Designing a nanobody against an S24 family peptidase

This site poses a problem of mixed chemistry: arginines, acidic side chains, backbone groups and hydrophobic strand residues share one surface. A binder has to cover it while compensating for the water that polar groups lose. The target is an S24 family peptidase from Desulfovibrionaceae, possibly a single domain of it, and the binder is a 118-residue nanobody.

Target sequence: RKGNPRDMVLMRVSGDSMEPEIMDNDIVLIDQGKRDVTPGRLYAIGFDEAIYLKRIDILPGKVILKSTNAAYPPVELDTRGDCEDAFRVIGRVLGCGREYK

Starting nanobody: QVQLVETGGGLVQPGGSLKLSCAASGSISSLNEVGWYRQAPGKQRELVATMLSSGSTNSEDSVKGRFTISRDNAKNTVYLQMNSLKPEDTAVYYCNALSLSGLERNYWGQGTQVTVSS

Predicted starting complex, target first:
């Protein structure tokens, strides 16, 4: 249920792709020990040099990266053939918090 | 910014050993994760072995007991010791480093070829 606390990390969110679920400047808890993809759950992922928060669907021959914010269309990645994209799963997002100023 | 350069790849017979090195241009002691991935022709890049800042390691089932990730923070270098090599280990091996604080970045090296063939 809960992961190993030693594998957990806090990351500050930049951007609005998961609004209204996760807001800019929120803090997310990421379990780097949980990298097996469960469809519909929220993950931190690396795509090239950038880090994103996405929900992941797995389909035959492809992976779909989805944002909560409808202004960001789903991204499809082809998992067949010579794929050069530097995609990786960083960990599962377990929770989200906000600092009050 | 961190640049990663892999060395140590090559051609080896089945059952042989190689040690890969990944030299980083900056400190690796502050990184959240370092690791090795590999990509065979026509396949997705896949995790081989990773090490979190906590010291926790993770590796693909097919390499457990054969491959060992380590690091030397004084030399800013990550290693992958590969023993009992098999033809299915043939791939380009990539060094990876992850920062989740400050400048959040997912760094990749250019890769080094490992070929296991008799």
């Amino acid at each position: 249920r809960k992961g190993n606390p030693r594998d957990m990390v806090l990351m500050r969110v930049s951007g609005d792709s998961m609004e209204p679920e996760i807001m800019d400047n929120d803090i997310v808890l990421i379990d780097q020990g949980k990298r097996d993809v469960t469809p519909g759950r929220l993950y931190a992922i690396g795509f090239d040099e950038a880090i994103y928060l996405k929900r992941i669907d797995i389909l035959p021959g492809k992976v779909i990266l989805k944002s909560t914010n409808a202004a960001y269309p789903p991204v499809e990645l082809d998992t067949r053939g010579d794929c050069e994209d530097a995609f990786r799963v960083i960990g599962r997002v377990l929770g989200c918090g906000r600092e009050y100023k | 910014q961190v640049q990663l350069v892999e060395t140590g790849g090559g051609l080896v017979q089945p059952g042989g050993s190689l040690k890969l090195s990944c030299a980083a241009s900056g400190s690796i002691s502050s990184l959240n994760e370092v690791g090795w991935y590999r990509q065979a022709p026509g396949k997705q890049r896949e995790l081989v072995a990773t090490m979190l800042s906590s010291g926790s390691t993770n590796s693909e089932d097919s390499v457990k007991g054969r491959f060992t990730i380590s690091r030397d923070n004084a030399k800013n270098t990550v290693y992958l010791q590969m023993n009992s090599l098999k033809p299915e280990d043939t791939a380009v091996y990539y060094c990876n480093a992850l920062s989740l604080s400050g400048l959040e970045r997912n760094y990749w090296g250019q890769g080094t070829q490992v070929t296991v063939s008799s």

All structures and shifts in binding described here are computed, and none has been checked by measurement. Numbering runs sequentially along each chain rather than by an antibody scheme. Every change is to the binder, and each variant is compared with the parent, the best design at that point.

1. Q: Glu33 in CDR1 forms salt bridges with the target's Arg35 and Arg88 and a hydrogen bond with its Gln32. How does Glu33→Trp alter the interaction? A: The predicted interaction is greatly diminished. No reliable pose emerges, but a bulky, neutral indole is probably a poor substitute for a carboxylate between arginines.

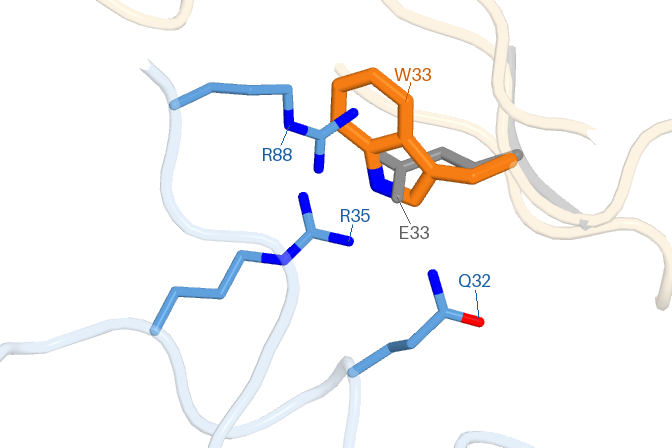
Glu33→Trp is laid onto the parent's pose, with the old side chain gray, the new one orange, and target Gln32, Arg35 and Arg88 blue. The close-ups each come from a single predicted structure, whose polar contacts are dashed; some don't hold up in repeat predictions, and the text doesn't count them.

2. Q: Leu100 in CDR3 rests against the target's Val9 and Ile90. What, briefly, is the effect of Leu100→Val? A: Strongly negative, by prediction. The binder's placement becomes uncertain. Valine is also hydrophobic, but it is shorter and branches nearer the backbone, so it may fail to reach this patch.

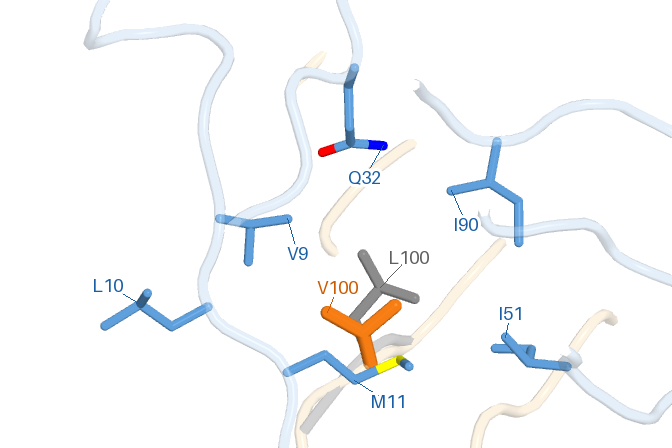
Leu100→Val is overlaid on the parent's pose near target Val9, Met11, Ile51 and Ile90.

3. Q: Asn32 in CDR1 only grazes the target's Val9 and Gln32. Is binding lost with Asn32→Ile? A: Yes, predicted binding declines. There is no dependable pose, and such faint original contacts do not explain the decline.

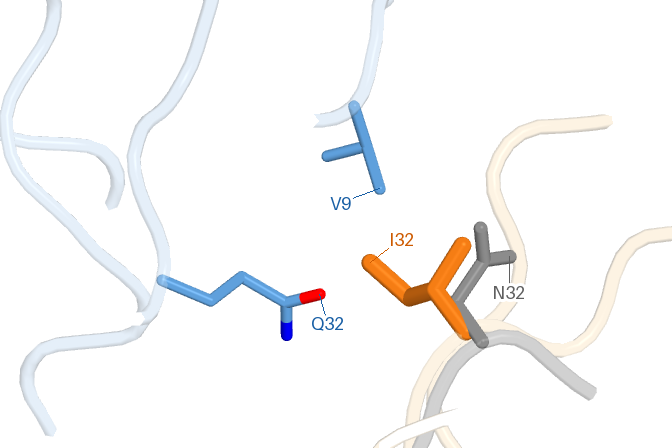
Asn32→Ile is shown beside target Val9 and Gln32.

4. Q: Glu33→Ser puts a small polar residue where glutamate engages the target's Gln32, Arg35 and Arg88. Should it be avoided? A: Yes, modelled binding drops sharply. The complex is left unresolved. Since both small and large neutral replacements fare badly, glutamate's charge and reach are probably what matter.

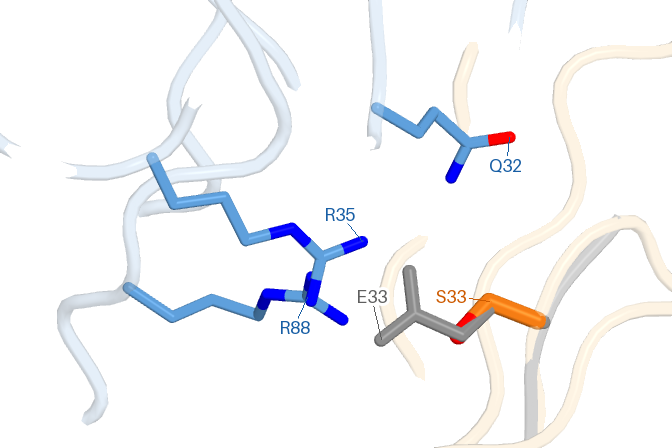
Glu33→Ser is placed on the parent's pose among target Gln32, Arg35 and Arg88.

5. Q: In CDR3, Ser101 has no consistent target contact, while Asn106 hydrogen-bonds to the backbone of target Asp48 and lies against Glu49, pairing with it backbone to backbone. Could Ser101→Thr/Asn106→Asp give a tighter hold? A: Yes, a much tighter hold is predicted, and this variant becomes the parent. Asp106 gives up the Asp48 bond, keeps the Glu49 contacts, meets target Gly46 and forms a salt bridge with Arg88. Thr101 merely brushes target Val9 and Leu10. Nearby packing shifts, with binder Leu100 reaching target Gln32 and Ile51, and the backbone of binder Trp108 bonds to Glu49. The new charge pair is a plausible cause, though neither change is tested alone.

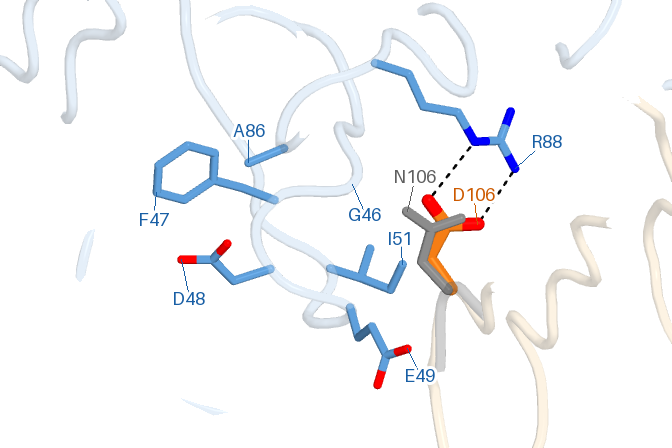
Asn106→Asp is shown with target Gly46, Asp48, Glu49 and Arg88.

6. Q: Ser54 in CDR2 sits against the target's Arg6 and hydrogen-bonds to its Asp7, while Thr101 skims target Val9 and Leu10. What does Ser54→Arg/Thr101→Lys do to the interaction? A: It is expected to be much weaker. No clear binding arrangement is found. Added positive charge near Arg6 may be unwelcome, but either change could be responsible.

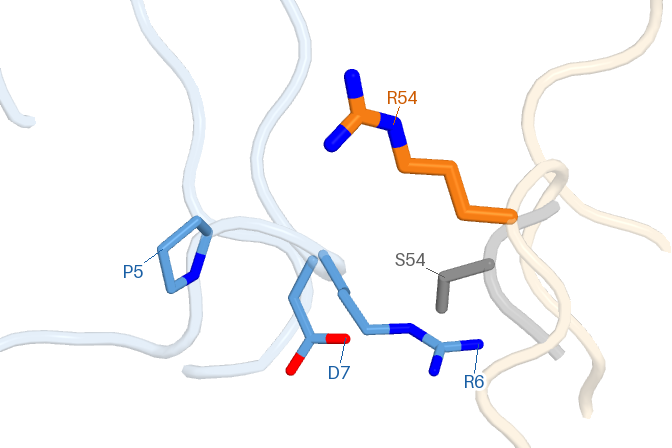
Ser54→Arg is shown next to target Pro5, Arg6 and Asp7.

7. Q: Glu104 in CDR3 leans on the target's Met11. What is the predicted effect of Glu104→Gln? A: Positive. The change joins Thr101 and Asp106 in the parent. Gln104 keeps the Met11 contact and adds a hydrogen bond to the backbone of target Arg12, although binder Leu100 loses touch with target Gln32. An amide can donate a hydrogen bond where a carboxylate cannot, which may explain the gain.

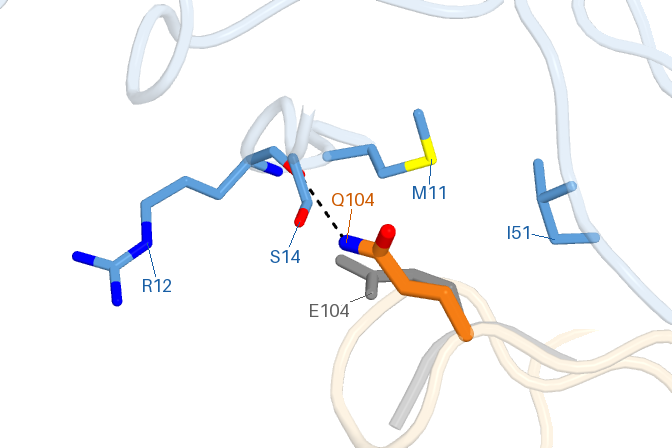
Glu104→Gln is shown with target Met11, Arg12 and Ser14.

8. Q: Arg105 in CDR3, salt-bridged to the target's Glu49 in the starting design, now has only glancing contact with Glu49 and Ile51. Is binding lost with Arg105→Pro? A: Yes, computed binding falls steeply. The binder cannot be placed reliably. Proline restricts the backbone and removes its amide hydrogen, which might distort the loop between binder Gln104 and Asp106.

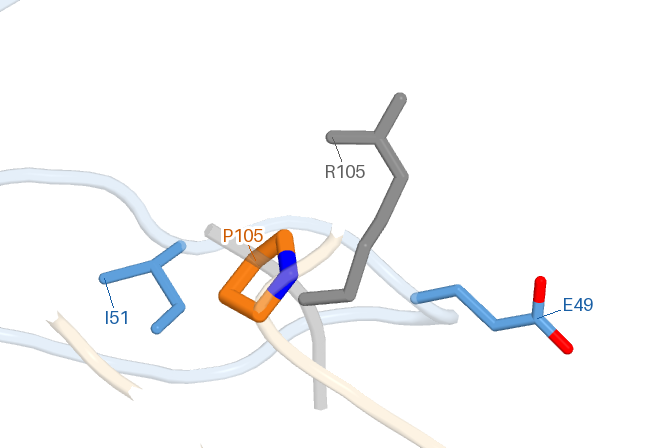
Arg105→Pro is shown near target Glu49 and Ile51.

9. Q: Ser56 in CDR2 hydrogen-bonds to the target's Asp7. Should Ser56→Arg be avoided? A: Not necessarily; it is predicted to be about neutral, and the parent keeps serine. Arg56 forms a salt bridge with Asp7 and lies along target Asn4 and Arg6, bringing like charges close. Binder Ser54 trades its Asp7 bond for one to the Arg6 backbone, and binder Leu100 leaves target Ile90. Gains and costs seem to cancel.

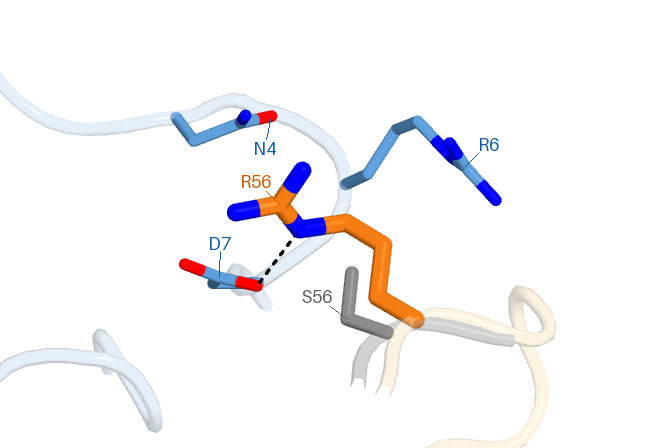
Ser56→Arg is shown with target Asn4, Arg6 and Asp7.

10. Q: Ser99 in CDR3 scarcely reaches the target's Ile51, while Gln104 contacts target Met11 and the Arg12 backbone. Could Ser99→Phe/Gln104→Ile tighten the hold? A: No, the modelled hold is far looser. No trustworthy pose results. Isoleucine cannot make glutamine's side-chain hydrogen bond and phenylalanine may crowd the loop, so either could contribute.

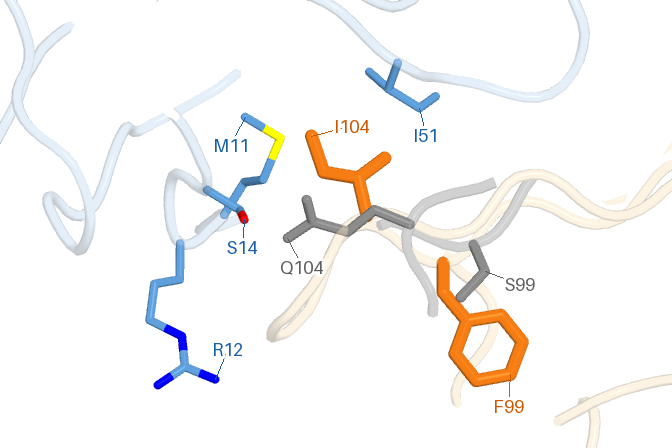
Ser99→Phe/Gln104→Ile is shown with target Met11, Arg12 and Ile51.

11. Q: Leu52 in CDR2 nestles against the target's Asp7 and Gln32. How does Leu52→Asp affect the interaction? A: The computed interaction is severely diminished. The pose is uncertain, but aspartate would likely sacrifice packing and put a negative charge beside Asp7.

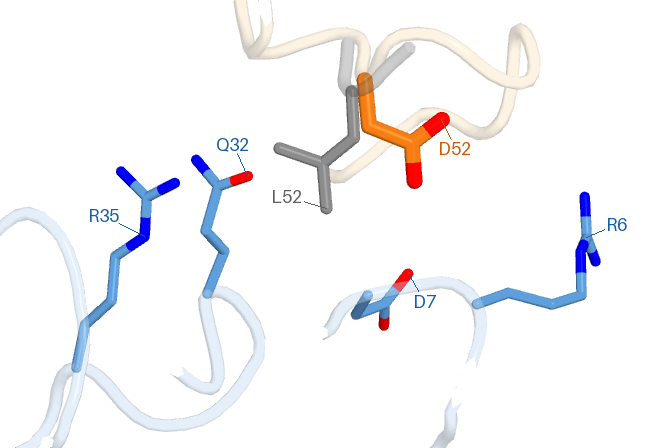
Leu52→Asp is laid onto the parent's pose near target Arg6, Asp7, Gln32 and Arg35.

12. Q: Ser56 bonds to the target's Asp7, and Leu98 in CDR3 touches target Ile90. What is the expected effect of Ser56→Thr/Leu98→Ile? A: Negative. Both new residues keep those partners, yet target Arg88 loses its salt bridge to binder Glu33 and its hydrogen bond to binder Asn96. Binder Gln44 also loses its bond to the backbone of target Thr79. Branching nearer the backbone, at either position, may nudge the binder out of alignment.

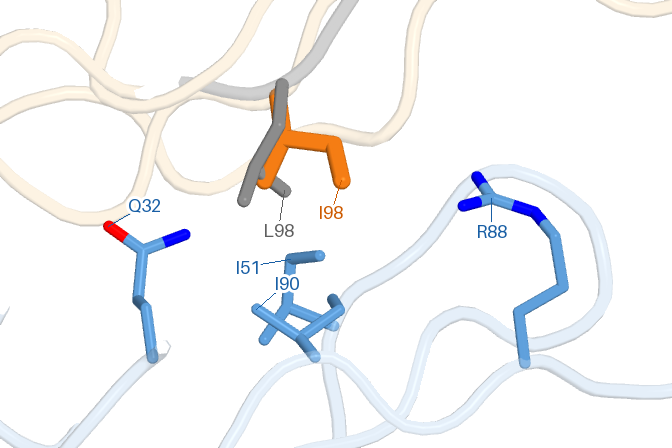
Leu98→Ile is shown among target Gln32, Ile51, Arg88 and Ile90.

13. Q: Glu33 holds the target's Gln32, Arg35 and Arg88, and Leu98 covers target Ile90. Is binding lost with Glu33→Gly/Leu98→Phe? A: Yes, a large decline is predicted. No convincing pose remains. Losing the carboxylate could suffice, given the earlier changes at position 33, so phenylalanine cannot be judged separately.

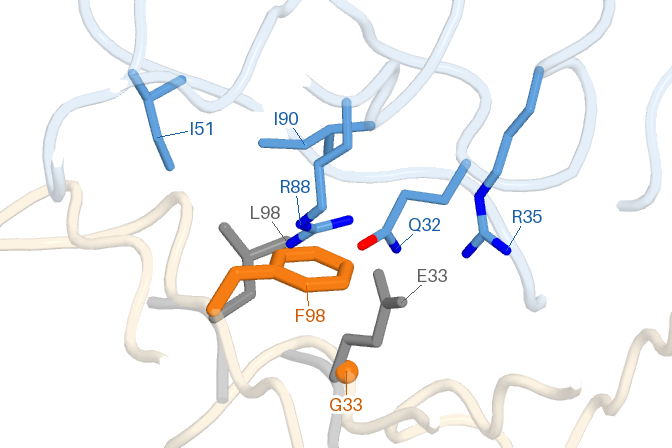
Glu33→Gly/Leu98→Phe is shown with target Gln32, Arg35, Arg88 and Ile90.

14. Q: Ser54 touches the target's Arg6, bonds to it through its own backbone, and also bonds to target Asp7. Should Ser54→Pro be avoided? A: Yes, predicted binding drops heavily. The new contacts cannot be assigned. Proline has neither a hydroxyl nor a backbone amide hydrogen, so it probably disrupts this bonding and may reshape CDR2.

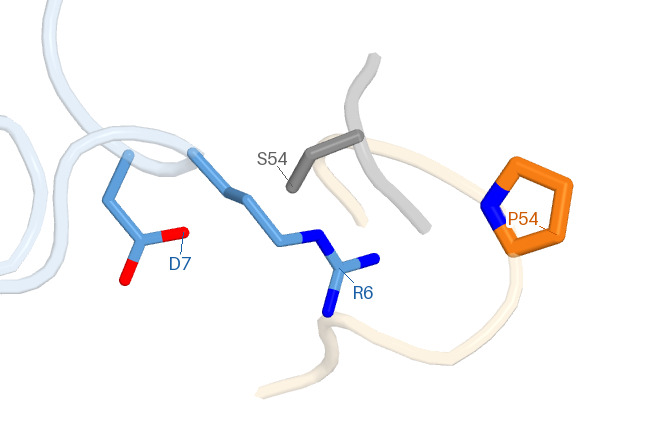
Ser54→Pro is overlaid on the parent's pose beside target Arg6 and Asp7.

15. Q: Asn96 in CDR3 hydrogen-bonds to the target's Arg88. Could Asn96→Trp give a firmer hold? A: No, a much looser one is expected. Trp96 lies against Arg88 without that bond, and Arg88 also loses its salt bridge to binder Glu33 and its hydrogen bond to binder Tyr37. The bond from binder Gln44 to target Thr79 goes too. The large ring appears to disturb the polar network around the arginine.

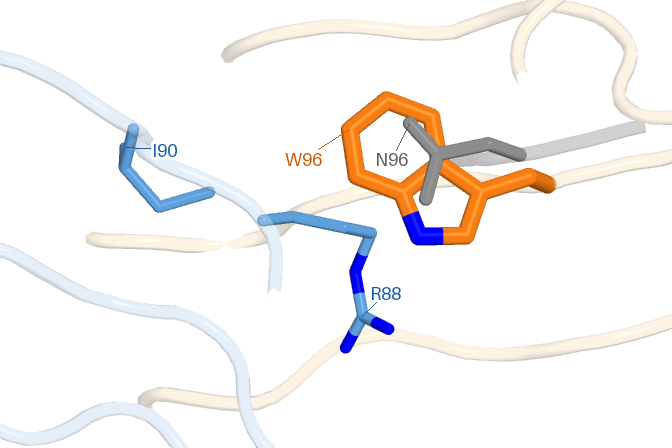
Asn96→Trp is shown with target Arg88 and Ile90.

16. Q: Leu52→Arg replaces the leucine that rests on the target's Asp7 and Gln32. How does the interaction respond? A: In the model it is greatly diminished. Arg52 gains a salt bridge with Asp7 and a bond to the Gln32 backbone, but comes close to target Arg35. Binder Glu33 loses its bond to Gln32, while binder Tyr37 and Ser54 lose packing against target Arg88 and Arg6, respectively. With aspartate also faring badly, this spot between opposite charges seems to suit an uncharged side chain.

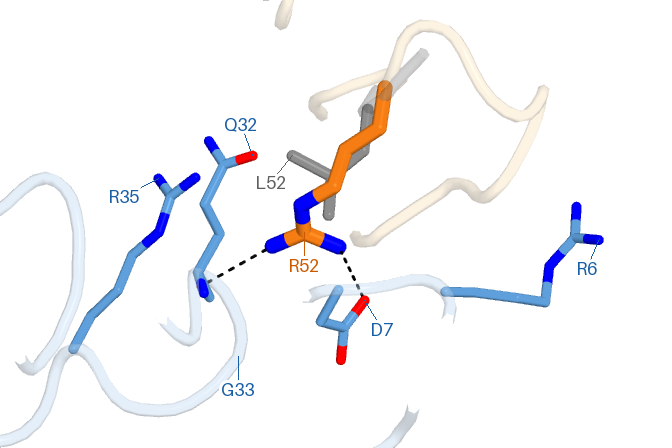
Leu52→Arg is shown among target Arg6, Asp7, Gln32 and Arg35.

17. Q: Ser99 lightly touches the target's Ile51, and Asp106 contacts target Gly46 and Glu49 while pairing with Arg88. What, in short, is the effect of Ser99→Tyr/Asp106→Tyr? A: Strongly negative, as computed. Tyr99 finds no lasting partner. Tyr106 spreads over the target from Gly46 to Ile51, adds hydrogen bonds to its backbone and touches Arg88, but the salt bridge is gone. Binder Tyr37 loses Arg88, and binder Trp108 loses its bond to Glu49. Broader contact apparently cannot repay these losses, though Tyr99 may share the blame.

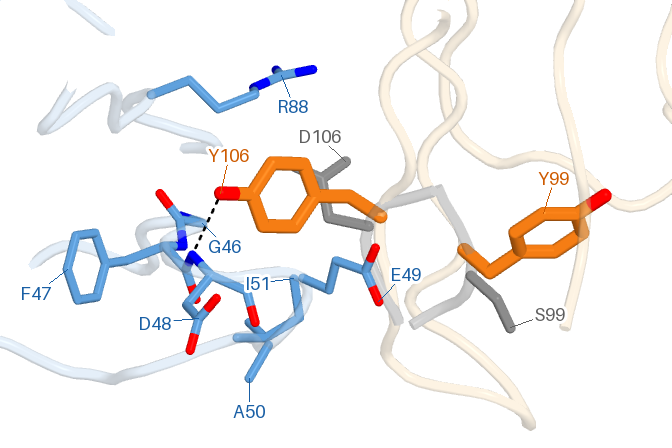
Ser99→Tyr/Asp106→Tyr is shown with target Gly46 through Ile51 and Arg88.

18. Q: Leu100 now fits against the target's Val9, Met11, Ile51 and Ile90, while Thr101 grazes target Val9 and Leu10. Is binding lost with Leu100→His/Thr101→Met? A: Yes, predicted binding declines sharply. The binder has no well-defined placement. Polar histidine probably suits this hydrophobic patch poorly, although methionine's part is unknown.

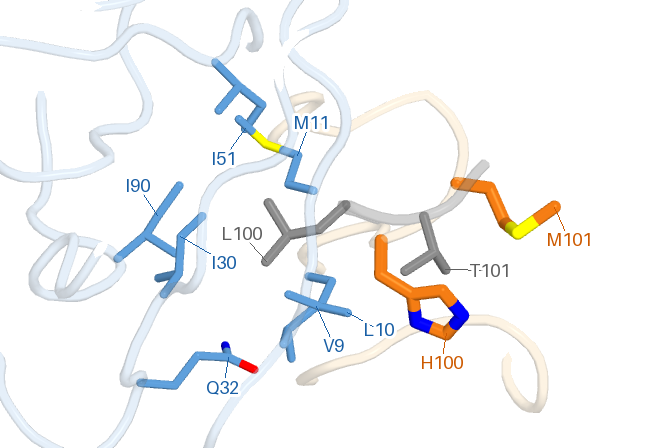
Leu100→His/Thr101→Met is laid onto the parent's pose near target Val9, Leu10, Met11, Ile51 and Ile90.

The best design overall is variant 7, which carries Ser101→Thr/Glu104→Gln/Asn106→Asp. It is predicted to bind far better than the starting nanobody, with moderate confidence in the modelled interface.

Final sequence: QVQLVETGGGLVQPGGSLKLSCAASGSISSLNEVGWYRQAPGKQRELVATMLSSGSTNSEDSVKGRFTISRDNAKNTVYLQMNSLKPEDTAVYYCNALSLTGLQRDYWGQGTQVTVSS

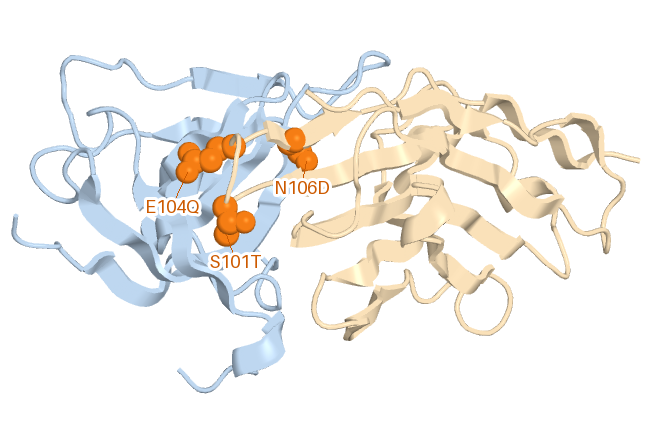
The final complex shows the target in pale blue and the binder in pale orange, with the changed side chains Thr101, Gln104 and Asp106 as orange spheres.

The predictions favor a binder that surrounds the target's Arg88. On the binder, that means carboxylates at Glu33 and Asp106, hydrogen bonds from Tyr37 and the compact Asn96, and aromatic packing from the framework residues Tyr37 and Trp108. They also favor leucine at position 100 for the target's Val9, Met11, Ile51 and Ile90, supported by binder Leu98, and an amide at position 104 to reach the backbone of target Arg12. In CDR2, they favor uncharged packing from Leu52 and a small hydrogen-bonding residue at position 54, while position 56 tolerates arginine without a clear gain.

The predictions argue against removing the acid at binder position 33, charging position 52, shortening Leu100, or placing proline at 54 or 105. They also disfavor large rings in place of the polar partners of target Arg88, even where those rings touch more of the target.